# A nanobody interface on a cyclic nucleotide-binding domain

An exposed arginine was the most distinctive feature of this site. It sat in a loop between two strands of the target, a cyclic nucleotide-binding domain-containing protein from Bdellovibrionales, and the starting nanobody gathered much of its interface around it. Domains of this family typically sense small cyclic nucleotides such as cAMP.

Structures and changes in binding alike came from a structure prediction model's own scoring, and nothing was measured in the laboratory.

Target sequence: MYSLIKKQANDVVLTEGTLEPYIYIIKSGTLNAIKSHGRQTQVIAQLNPGDFVGEMAHLGSVKAHSASIVAAVDSELIQIDADKIFDVLAQNPIWLKALLKNLVKKIEVANNKQHPKFN

Starting nanobody sequence: QVQLVESGGGLAQAGGSLRLSCAASGRTLSAVATAWFRQPPGKEREFVAAGMWYNGKTYYADSVKGRFTISRDNAKNTVYLQMNSLKPEDTAVYYCAALNGGYVDDPEDYDYWGQGTQVTVSS

Folding the sequences together gives this model.
């Protein structure tokens, strides 16, 4: 079961370094991905309607969100229990999960090339 | 396009308290950090306090640590500076600023600034 969640501008959706049981899809509005190190902080990506949020921590190699996700404007999100996604993957051929994990790994490699200072 | 407005400045006695407010008017895009800076008479602008609200971290200049507290009310889109145990050395124009990227204590990295509010602390 999924839920519709409303966020106001500046509301935190996900916190860097944590892992929550949810993945989100942006229905409307925009979100910013933000990283920090010490006193330095930076927006590293903007996320738009149709984008997934939080999936990388659940599907990728690092079991924690690599960035904080904050609503840039009033936004609506579809909240999905991450366990439902894994239930669906378990009901499908094993190659589907392998394909998704491979794509996530390729994205992780690409992101590290763009933001080496935050490694 | 600058949408930050400070208030709450004024006169205080040494040892007293003031609370400064910084309100964003209109629709303001999310800033990754907000801060207070101050400019004492005849001196350069100096860092006071900052918040990275999305991760809950706050930072203070050594001169105000333990006496000043920065906070935010996201529903009101307002940042506060609670100033306790005021000293004459706290006399300055206080500026609110918002940052989209960089170091939270470097005024050169801030994109948006308020017009300032005067705080005067008498002995």
């Amino acid at each position: 079961m999924y839920s519709l969640i409303k966020k106001q501008a500046n509301d935190v959706v996900l916190t860097e370094g944590t892992l929550e049981p949810y993945i989100y899809i942006i229905k409307s509005g925009t979100l910013n991905a933000i990283k920090s190190h010490g006193r330095q902080t930076q927006v590293i990506a903007q996320l738009n309607p149709g984008d997934f949020v939080g999936e990388m921590a659940h599907l990728g190699s690092v079991k924690a969100h690599s960035a904080s996700i904050v609503a840039a404007v009033d936004s609506e999100l579809i909240q999905i229990d991450a366990d439902k996604i894994f239930d669906v993957l378990a009901q499908n051929p094993i190659w589907l999960k392998a394909l998704l994990k491979n794509l996530v790994k390729k994205i992780e490699v690409a992101n590290n090339k763009q933001h080496p200072k935050f490694n | 396009q600058v949408q930050l407005v400070e208030s709450g400045g004024g006169l205080a006695q040494a040892g007293g308290s003031l609370r400064l407010s910084c309100a964003a008017s209109g629709r303001t895009l999310s800033a990754v950090a907000t801060a207070w800076f101050r400019q004492p008479p005849g001196k350069e602008r100096e860092f006071v306090a900052a918040g990275m609200w999305y991760n809950g971290k706050t930072y203070y200049a050594d001169s105000v640590k333990g006496r000043f507290t920065i906070s935010r009310d996201n529903a009101k889109n307002t940042v506060y500076l609670q100033m306790n145990s005021l000293k004459p050395e706290d006399t300055a124009v206080y500026y609110c600023a918002a940052l989209n990227g960089g170091y939270v204590d470097d005024p050169e990295d801030y994109d948006y600034w308020g017009q300032g509010t005067q705080v005067t602390v008498s002995s």

Residues are numbered sequentially along each chain. The arginine was the target's Arg39. In the starting model the binder's Asp105, in CDR3, formed a salt bridge with it, while Met52 and Tyr59 of CDR2 and Tyr103 and Val104 of CDR3 lay against it. Next to it, the target strand through Thr41 paired backbone to backbone with CDR3. Further away, CDR1 and CDR2 met a more hydrophobic area around the target's Ile34, Val70 and Ala72. Each round below tested one or two mutations against the current lead, beginning with the starting design.

## The paired stretch of CDR3

The first round changed glycine 102 to asparagine, and the variant ranked far worse, so the starting design remained the current lead. Gly102 had paired through its backbone with the target's Thr41. With Asn102 the model no longer placed the binder with any confidence, so there were no new contacts to interpret. One plausible reason is that a side chain was poorly tolerated where glycine had none.

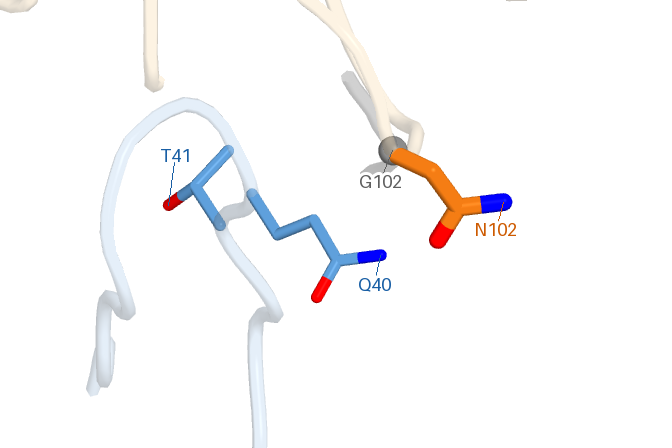
Glycine 102 to asparagine, near the target's Gln40 and Thr41, with the old side chain in gray, the new one in orange and target residues in blue. These views use one predicted model apiece and draw its polar contacts as dashes; the description keeps to bonds found in a majority of the models.

The second round changed valine 104 to threonine. It too was far inferior by the score and was not kept. Val104 had paired with the backbone of the target's Arg39 and rested its side chain on that residue. Here again the placement became unreliable. Threonine is close to valine in size but more polar, which suggests that a hydrophobic side chain was preferred here.

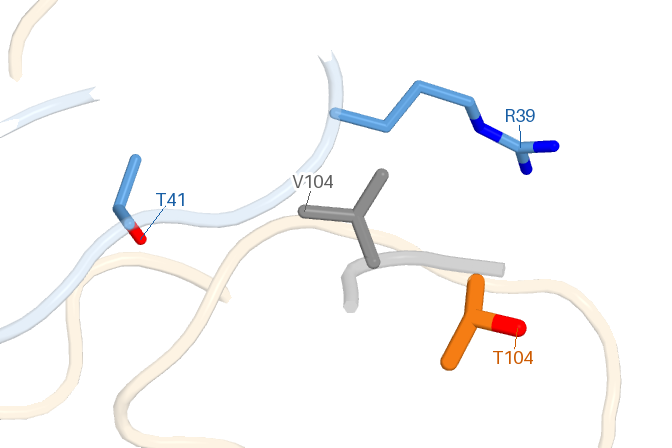
Valine 104 to threonine, near the target's Arg39 and Thr41.

## The tip of CDR1 and the start of CDR3

The third round combined alanine 31 to tyrosine, in CDR1, with glycine 101 to aspartate, in CDR3. The pair was predicted to improve binding and became the current lead. Ala31 had made no lasting contact with the target, whereas Tyr31 lay against the target's Asn10. Gly101 had only grazed Thr41 and Gln42; Asp101 settled against Gln42, and its side chain hydrogen-bonded to the backbone of Val43. Both positions gained contacts, probably because each received a side chain able to reach the target, but the round could not divide the credit between them.

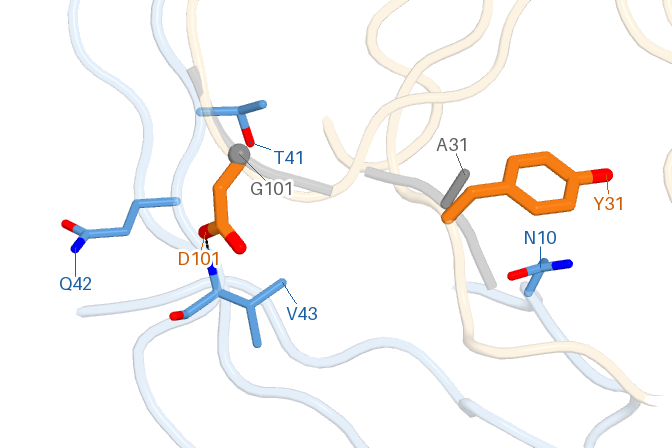
Alanine 31 to tyrosine and glycine 101 to aspartate, near the target's Asn10, Thr41, Gln42 and Val43.

The fourth round paired methionine 52 to threonine, in CDR2, with asparagine 100 to tyrosine, in CDR3. The double mutant ranked worse and was set aside. Met52 had covered the target's Ser36, Arg39 and Gln40, while Thr52 made only slight contact with Thr41. Tyr100 did gain contact with Val43, but the binder's Leu99 lost its hold on Thr41. The shorter threonine may have left part of the surface uncovered, although the two mutations were not separated.

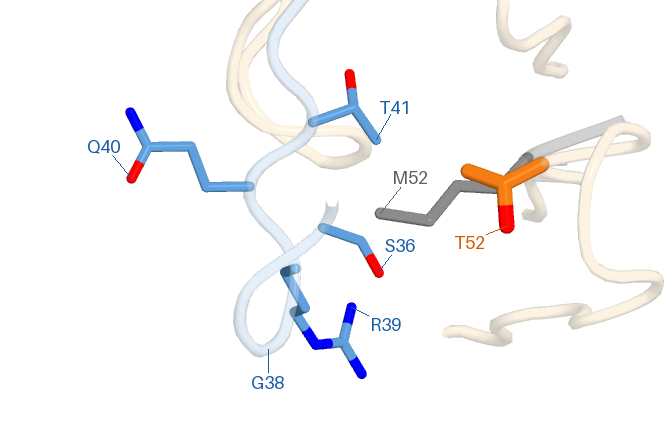
Methionine 52 to threonine, near the target's Ser36, Gly38, Arg39, Gln40 and Thr41.

## CDR3 around the arginine

In the fifth round, aspartate 105 became phenylalanine. Binding was predicted to be strongly impaired, and the lead did not change. Asp105 had held the target's Arg39 in a salt bridge. Phe105 still touched that arginine but could not offer a negative charge, the likeliest source of the loss. Met52 also gave up its contacts with Ser36, Arg39 and Gln40.

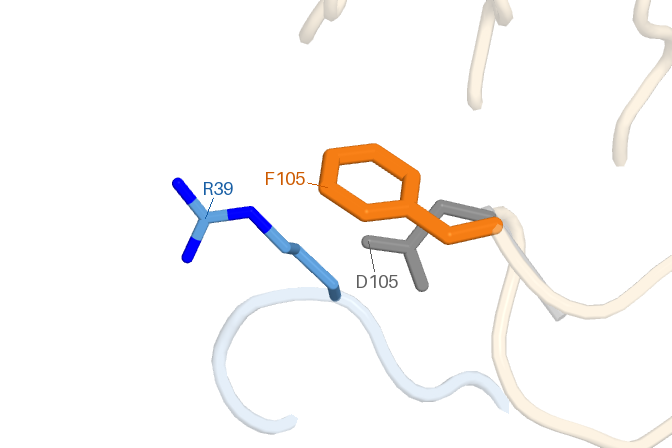
Aspartate 105 to phenylalanine, beside the target's Arg39.

The sixth round replaced tyrosine 103 with asparagine, and the score hardly moved; the lead stayed as it was. Tyr103 had rested on the target's Arg39 and Gln40 and hydrogen-bonded to Gln40. Asn103 kept only faint contact with either residue. The contacts alone would have suggested a loss, so they do not explain this result.

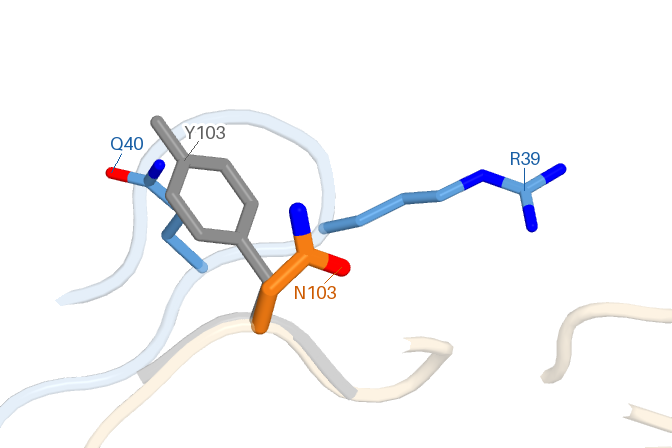
Tyrosine 103 to asparagine, near the target's Arg39 and Gln40.

## CDR1 beside the alanines, and CDR3 once more

The seventh round changed serine 30 to lysine, in CDR1. The variant was inferior by the score and was dropped. Ser30 had sat against the target's Ala72; Lys30 left it and made only marginal contact with Gln46. The binder's framework Arg72 also lost a hydrogen bond to the backbone of the target's Asn10, and contacts from Met52 and Tyr54 shifted. A charged side chain probably had little to gain beside an alanine.

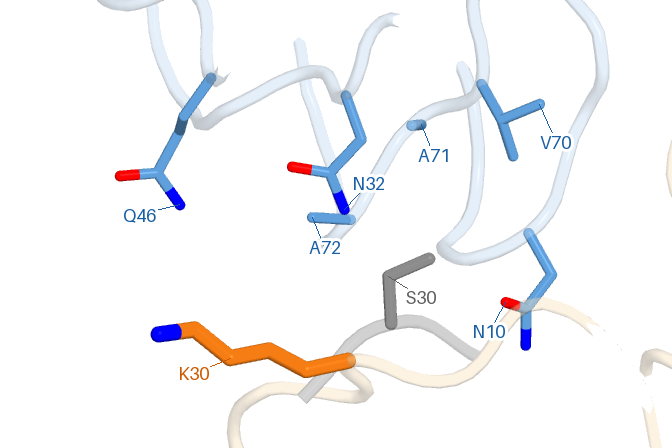
Serine 30 to lysine, near the target's Asn10, Asn32, Gln46, Val70, Ala71 and Ala72.

The eighth round joined asparagine 100 to serine with glycine 102 to methionine, both in CDR3. It ranked far worse, and the lead was retained. Asn100 had made only light contact with the target's Thr41, Gln42 and Val43, while Gly102 supplied the backbone pairing with Thr41. The model again gave no dependable placement. The result fits the earlier poor showing of asparagine at 102, but the accompanying change at 100 prevents a firm assignment.

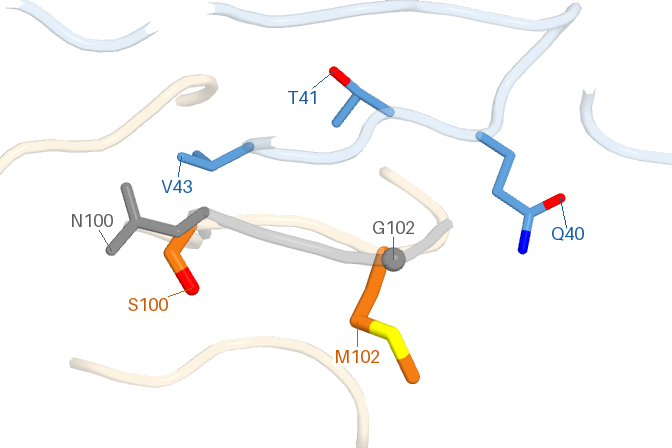
Asparagine 100 to serine and glycine 102 to methionine, near the target's Gln40, Thr41 and Val43.

## The center of CDR2

The ninth round changed tyrosine 54 to histidine. This was predicted to improve binding by a large margin, and the mutant became the current lead. Tyr54 had lain across the target's Ile34, Ser36, Thr41 and Ser68, with a hydrogen bond to Thr41. His54 gave up Thr41 but kept its contact with Ile34 and Ser68, hydrogen-bonded to Ser36 and Ser68, and made a further hydrogen bond from its backbone to Thr15. A smaller polar side chain may simply have suited this serine-lined spot better than a bulky tyrosine.

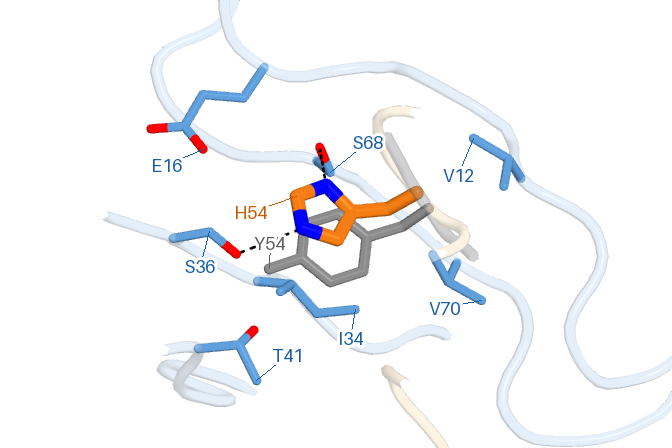
Tyrosine 54 to histidine, near the target's Val12, Glu16, Ile34, Ser36, Thr41, Ser68 and Val70.

## From the CDR1 tip to the arginine loop

The tenth round took tyrosine 31, introduced earlier, to glycine. The variant ranked worse and was not adopted. Tyr31 had rested on the target's Asn10 and hydrogen-bonded to it through its backbone; Gly31 merely brushed Asn10 and Val70. The neighboring Ser30 also lost a hydrogen bond to Asn32. Glycine has no side chain to cover Asn10, which probably contributed to the loss.

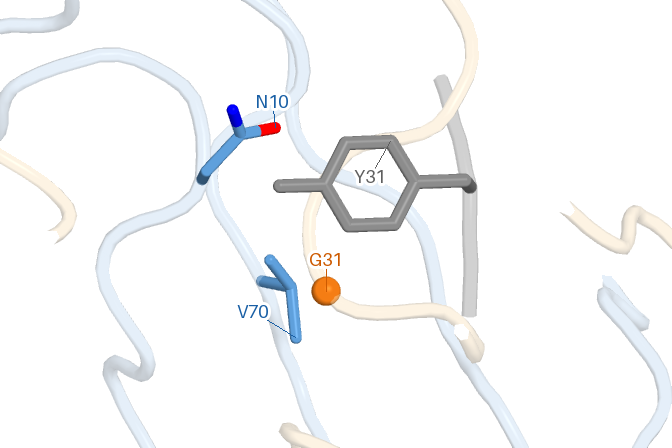
Tyrosine 31 to glycine, near the target's Asn10 and Val70, with the old binder laid onto the new pose.

The eleventh round changed tyrosine 59 to leucine, in CDR2, and was predicted to impair binding. The lead stood. Tyr59 had touched the target's Arg39 while its side chain hydrogen-bonded to the backbone of Gly38. Leu59 preserved the contact with Arg39 but, being nonpolar, could not make that hydrogen bond, a likely part of the cost. Met52 also lost contact with Ser36 and Thr41.

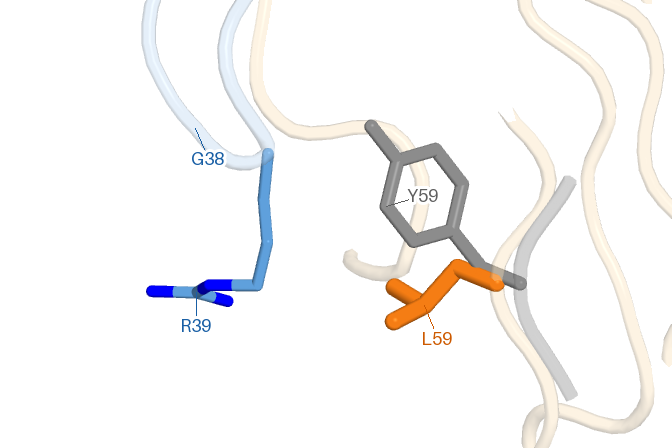
Tyrosine 59 to leucine, near the target's Gly38 and Arg39.

In the twelfth round valine 104 was changed to isoleucine, with essentially no effect on the score, and the lead was left alone. Ile104 reproduced both the backbone pairing with the target's Arg39 and the side-chain contact. The two side chains are similarly hydrophobic, which fits the unchanged ranking.

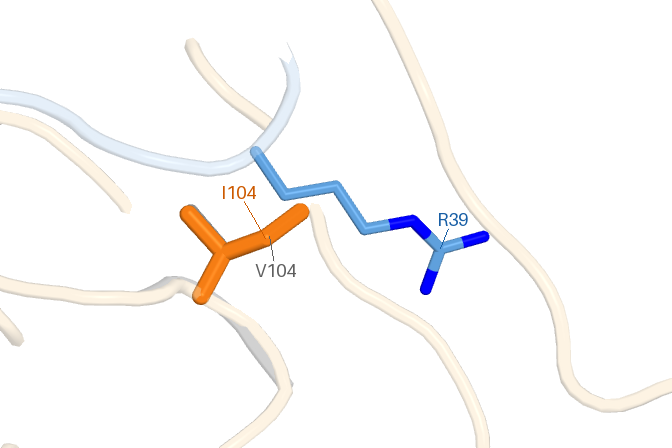
Valine 104 to isoleucine, beside the target's Arg39.

The thirteenth round changed arginine 27 to asparagine, in CDR1. It scored level with the lead and was not carried forward. Arg27 had only skimmed the target's Ala9, and Asn27 made no lasting contact at all, so there was little interaction to lose.

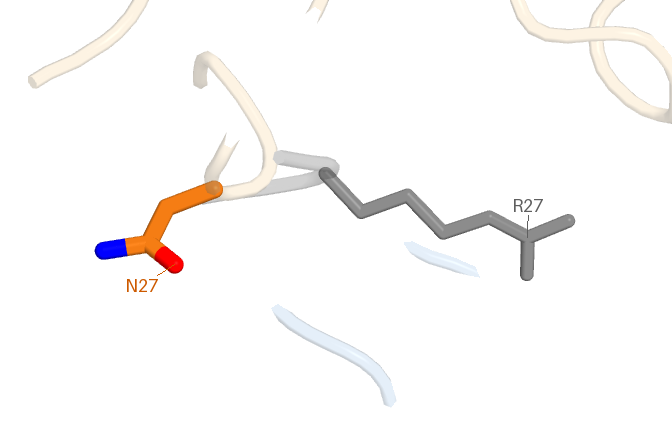
Arginine 27 to asparagine, with the old binder laid onto the new pose and no target residue close enough to be drawn.

The fourteenth round returned to tyrosine 59, this time changing it to proline. The variant ranked worse and was rejected. As with leucine, contact with the target's Arg39 survived while the hydrogen bond to the backbone of Gly38 disappeared, and Met52 again let go of Ser36 and Thr41. Proline's side chain is also nonpolar, so the same inference holds: the tyrosine's polar group probably mattered.

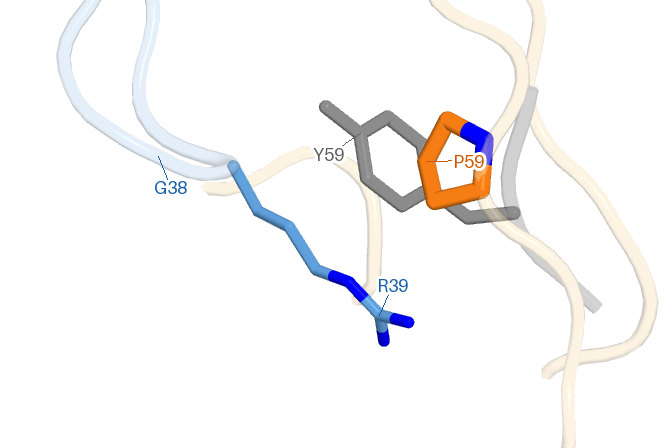
Tyrosine 59 to proline, near the target's Gly38 and Arg39.

## The valine and alanine patch

The fifteenth round changed serine 30 to phenylalanine. It was superior by the score and became the current lead. Ser30 had touched the target's Ala72 and hydrogen-bonded to Asn32. Phe30 lost that hydrogen bond but spread over Asn32, Val70, Ala71 and Ala72. A large hydrophobic side chain probably matched this mostly nonpolar patch.

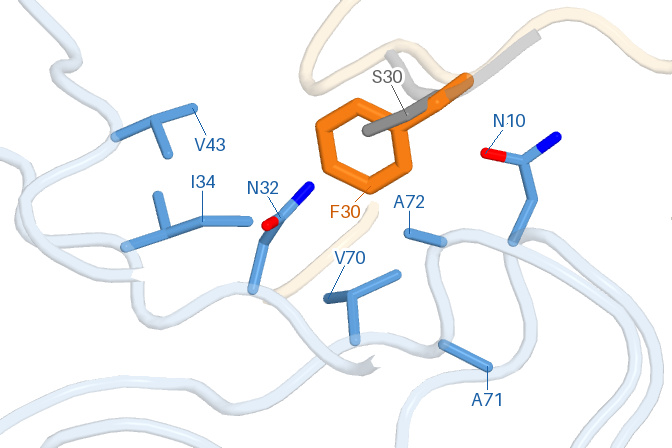
Serine 30 to phenylalanine, near the target's Asn10, Asn32, Ile34, Val43, Val70, Ala71 and Ala72.

The sixteenth round changed phenylalanine 30 to arginine, and the prediction was much poorer; the phenylalanine stayed. Arg30 kept contact with the target's Ala72 but not with Asn32, Val70 or Ala71, and the binder's Thr28 came away from Ala9. Like lysine before it, arginine placed a positive charge beside a largely nonpolar surface, which likely counted against it.

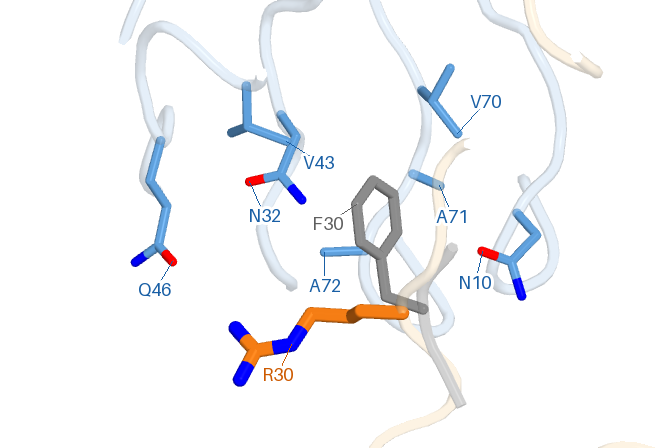
Phenylalanine 30 to arginine, near the target's Asn10, Asn32, Val43, Gln46, Val70, Ala71 and Ala72.

## The arginine and the CDR2 center revisited

The seventeenth round combined tyrosine 103 to phenylalanine with aspartate 105 to tryptophan. The pair was predicted to impair binding and was not accepted. Phe103 still rested on the target's Gln40 but lost its hydrogen bond to that residue and its contact with Arg39. Trp105 lay against Arg39 without the salt bridge. Loss of the negative charge is the likelier cause, since position 103 had earlier tolerated asparagine, but the two mutations were tested only together.

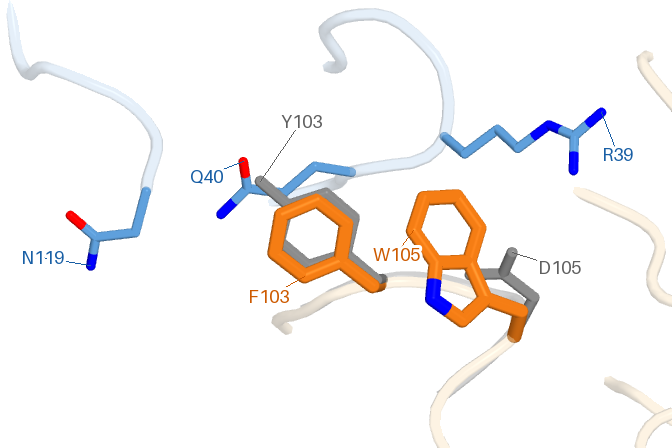
Tyrosine 103 to phenylalanine and aspartate 105 to tryptophan, near the target's Arg39, Gln40 and Asn119.

The eighteenth round changed histidine 54 to serine, and the ranking was practically unchanged, so the histidine was kept. Ser54 held on to the target's Ile34 and hydrogen-bonded to Ser68 through its backbone, but lost the bonds to Ser36 and Thr15. The histidine's particular hydrogen bonds therefore did not seem essential; a small polar residue appeared to serve equally well.

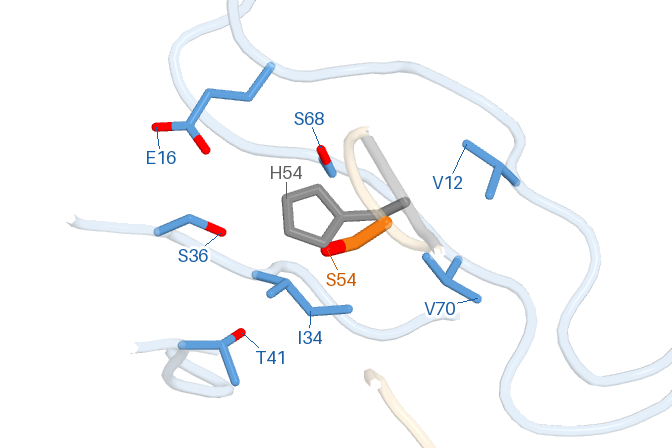
Histidine 54 to serine, near the target's Val12, Glu16, Ile34, Ser36, Thr41, Ser68 and Val70.

## The final lead

The best design overall was the lead from the fifteenth round, which carried Phe30, Tyr31, His54 and Asp101. It ranked far better than the starting nanobody.

Final nanobody sequence: QVQLVESGGGLAQAGGSLRLSCAASGRTLFYVATAWFRQPPGKEREFVAAGMWHNGKTYYADSVKGRFTISRDNAKNTVYLQMNSLKPEDTAVYYCAALNDGYVDDPEDYDYWGQGTQVTVSS

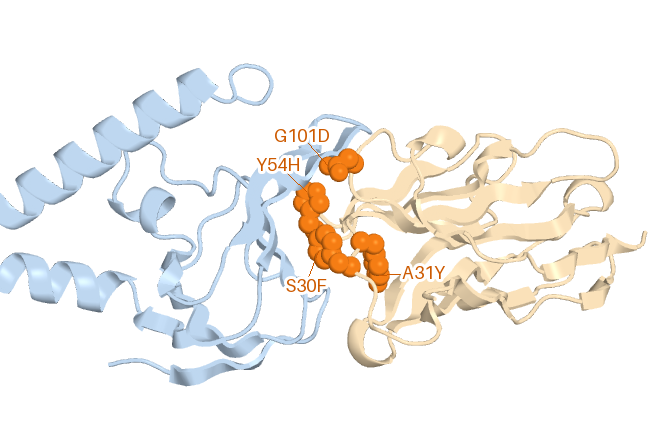
The whole final complex, with the target in pale blue, the binder in pale orange and the side chains that differ from the start as orange spheres.

## What this target wants from a binder

The predictions favored a negative charge facing the target's Arg39. Aspartate at 105 supplied it; phenylalanine ranked far worse, and tryptophan, tested alongside a second mutation, ranked worse. Tyrosine at 59 was also favored, for its contact with Arg39 and its hydrogen bond to the backbone of Gly38, and neither leucine nor proline replaced it.

Along the paired CDR3 stretch, the predictions favored glycine at 102 and a branched hydrophobic residue, valine or isoleucine, at 104. Asparagine at 102 and threonine at 104 were best avoided; methionine at 102 also looked unfavorable, though it was tried only with a change at 100.

Over Val70, Ala71 and Ala72, position 30 favored a large hydrophobic side chain and disfavored lysine and arginine. Position 54 favored a small polar residue, histidine or serine, over tyrosine. Tyrosine at 31 was preferred to glycine, while its advantage over the original alanine was seen only together with Asp101, so the aspartate's own share is unknown.

Positions 27 and 103 looked more forgiving, as asparagine cost nothing noticeable at either. Methionine 52 was worth keeping as a precaution: its only replacement, threonine, ranked worse in company with a change at 100, and neither position was tested alone.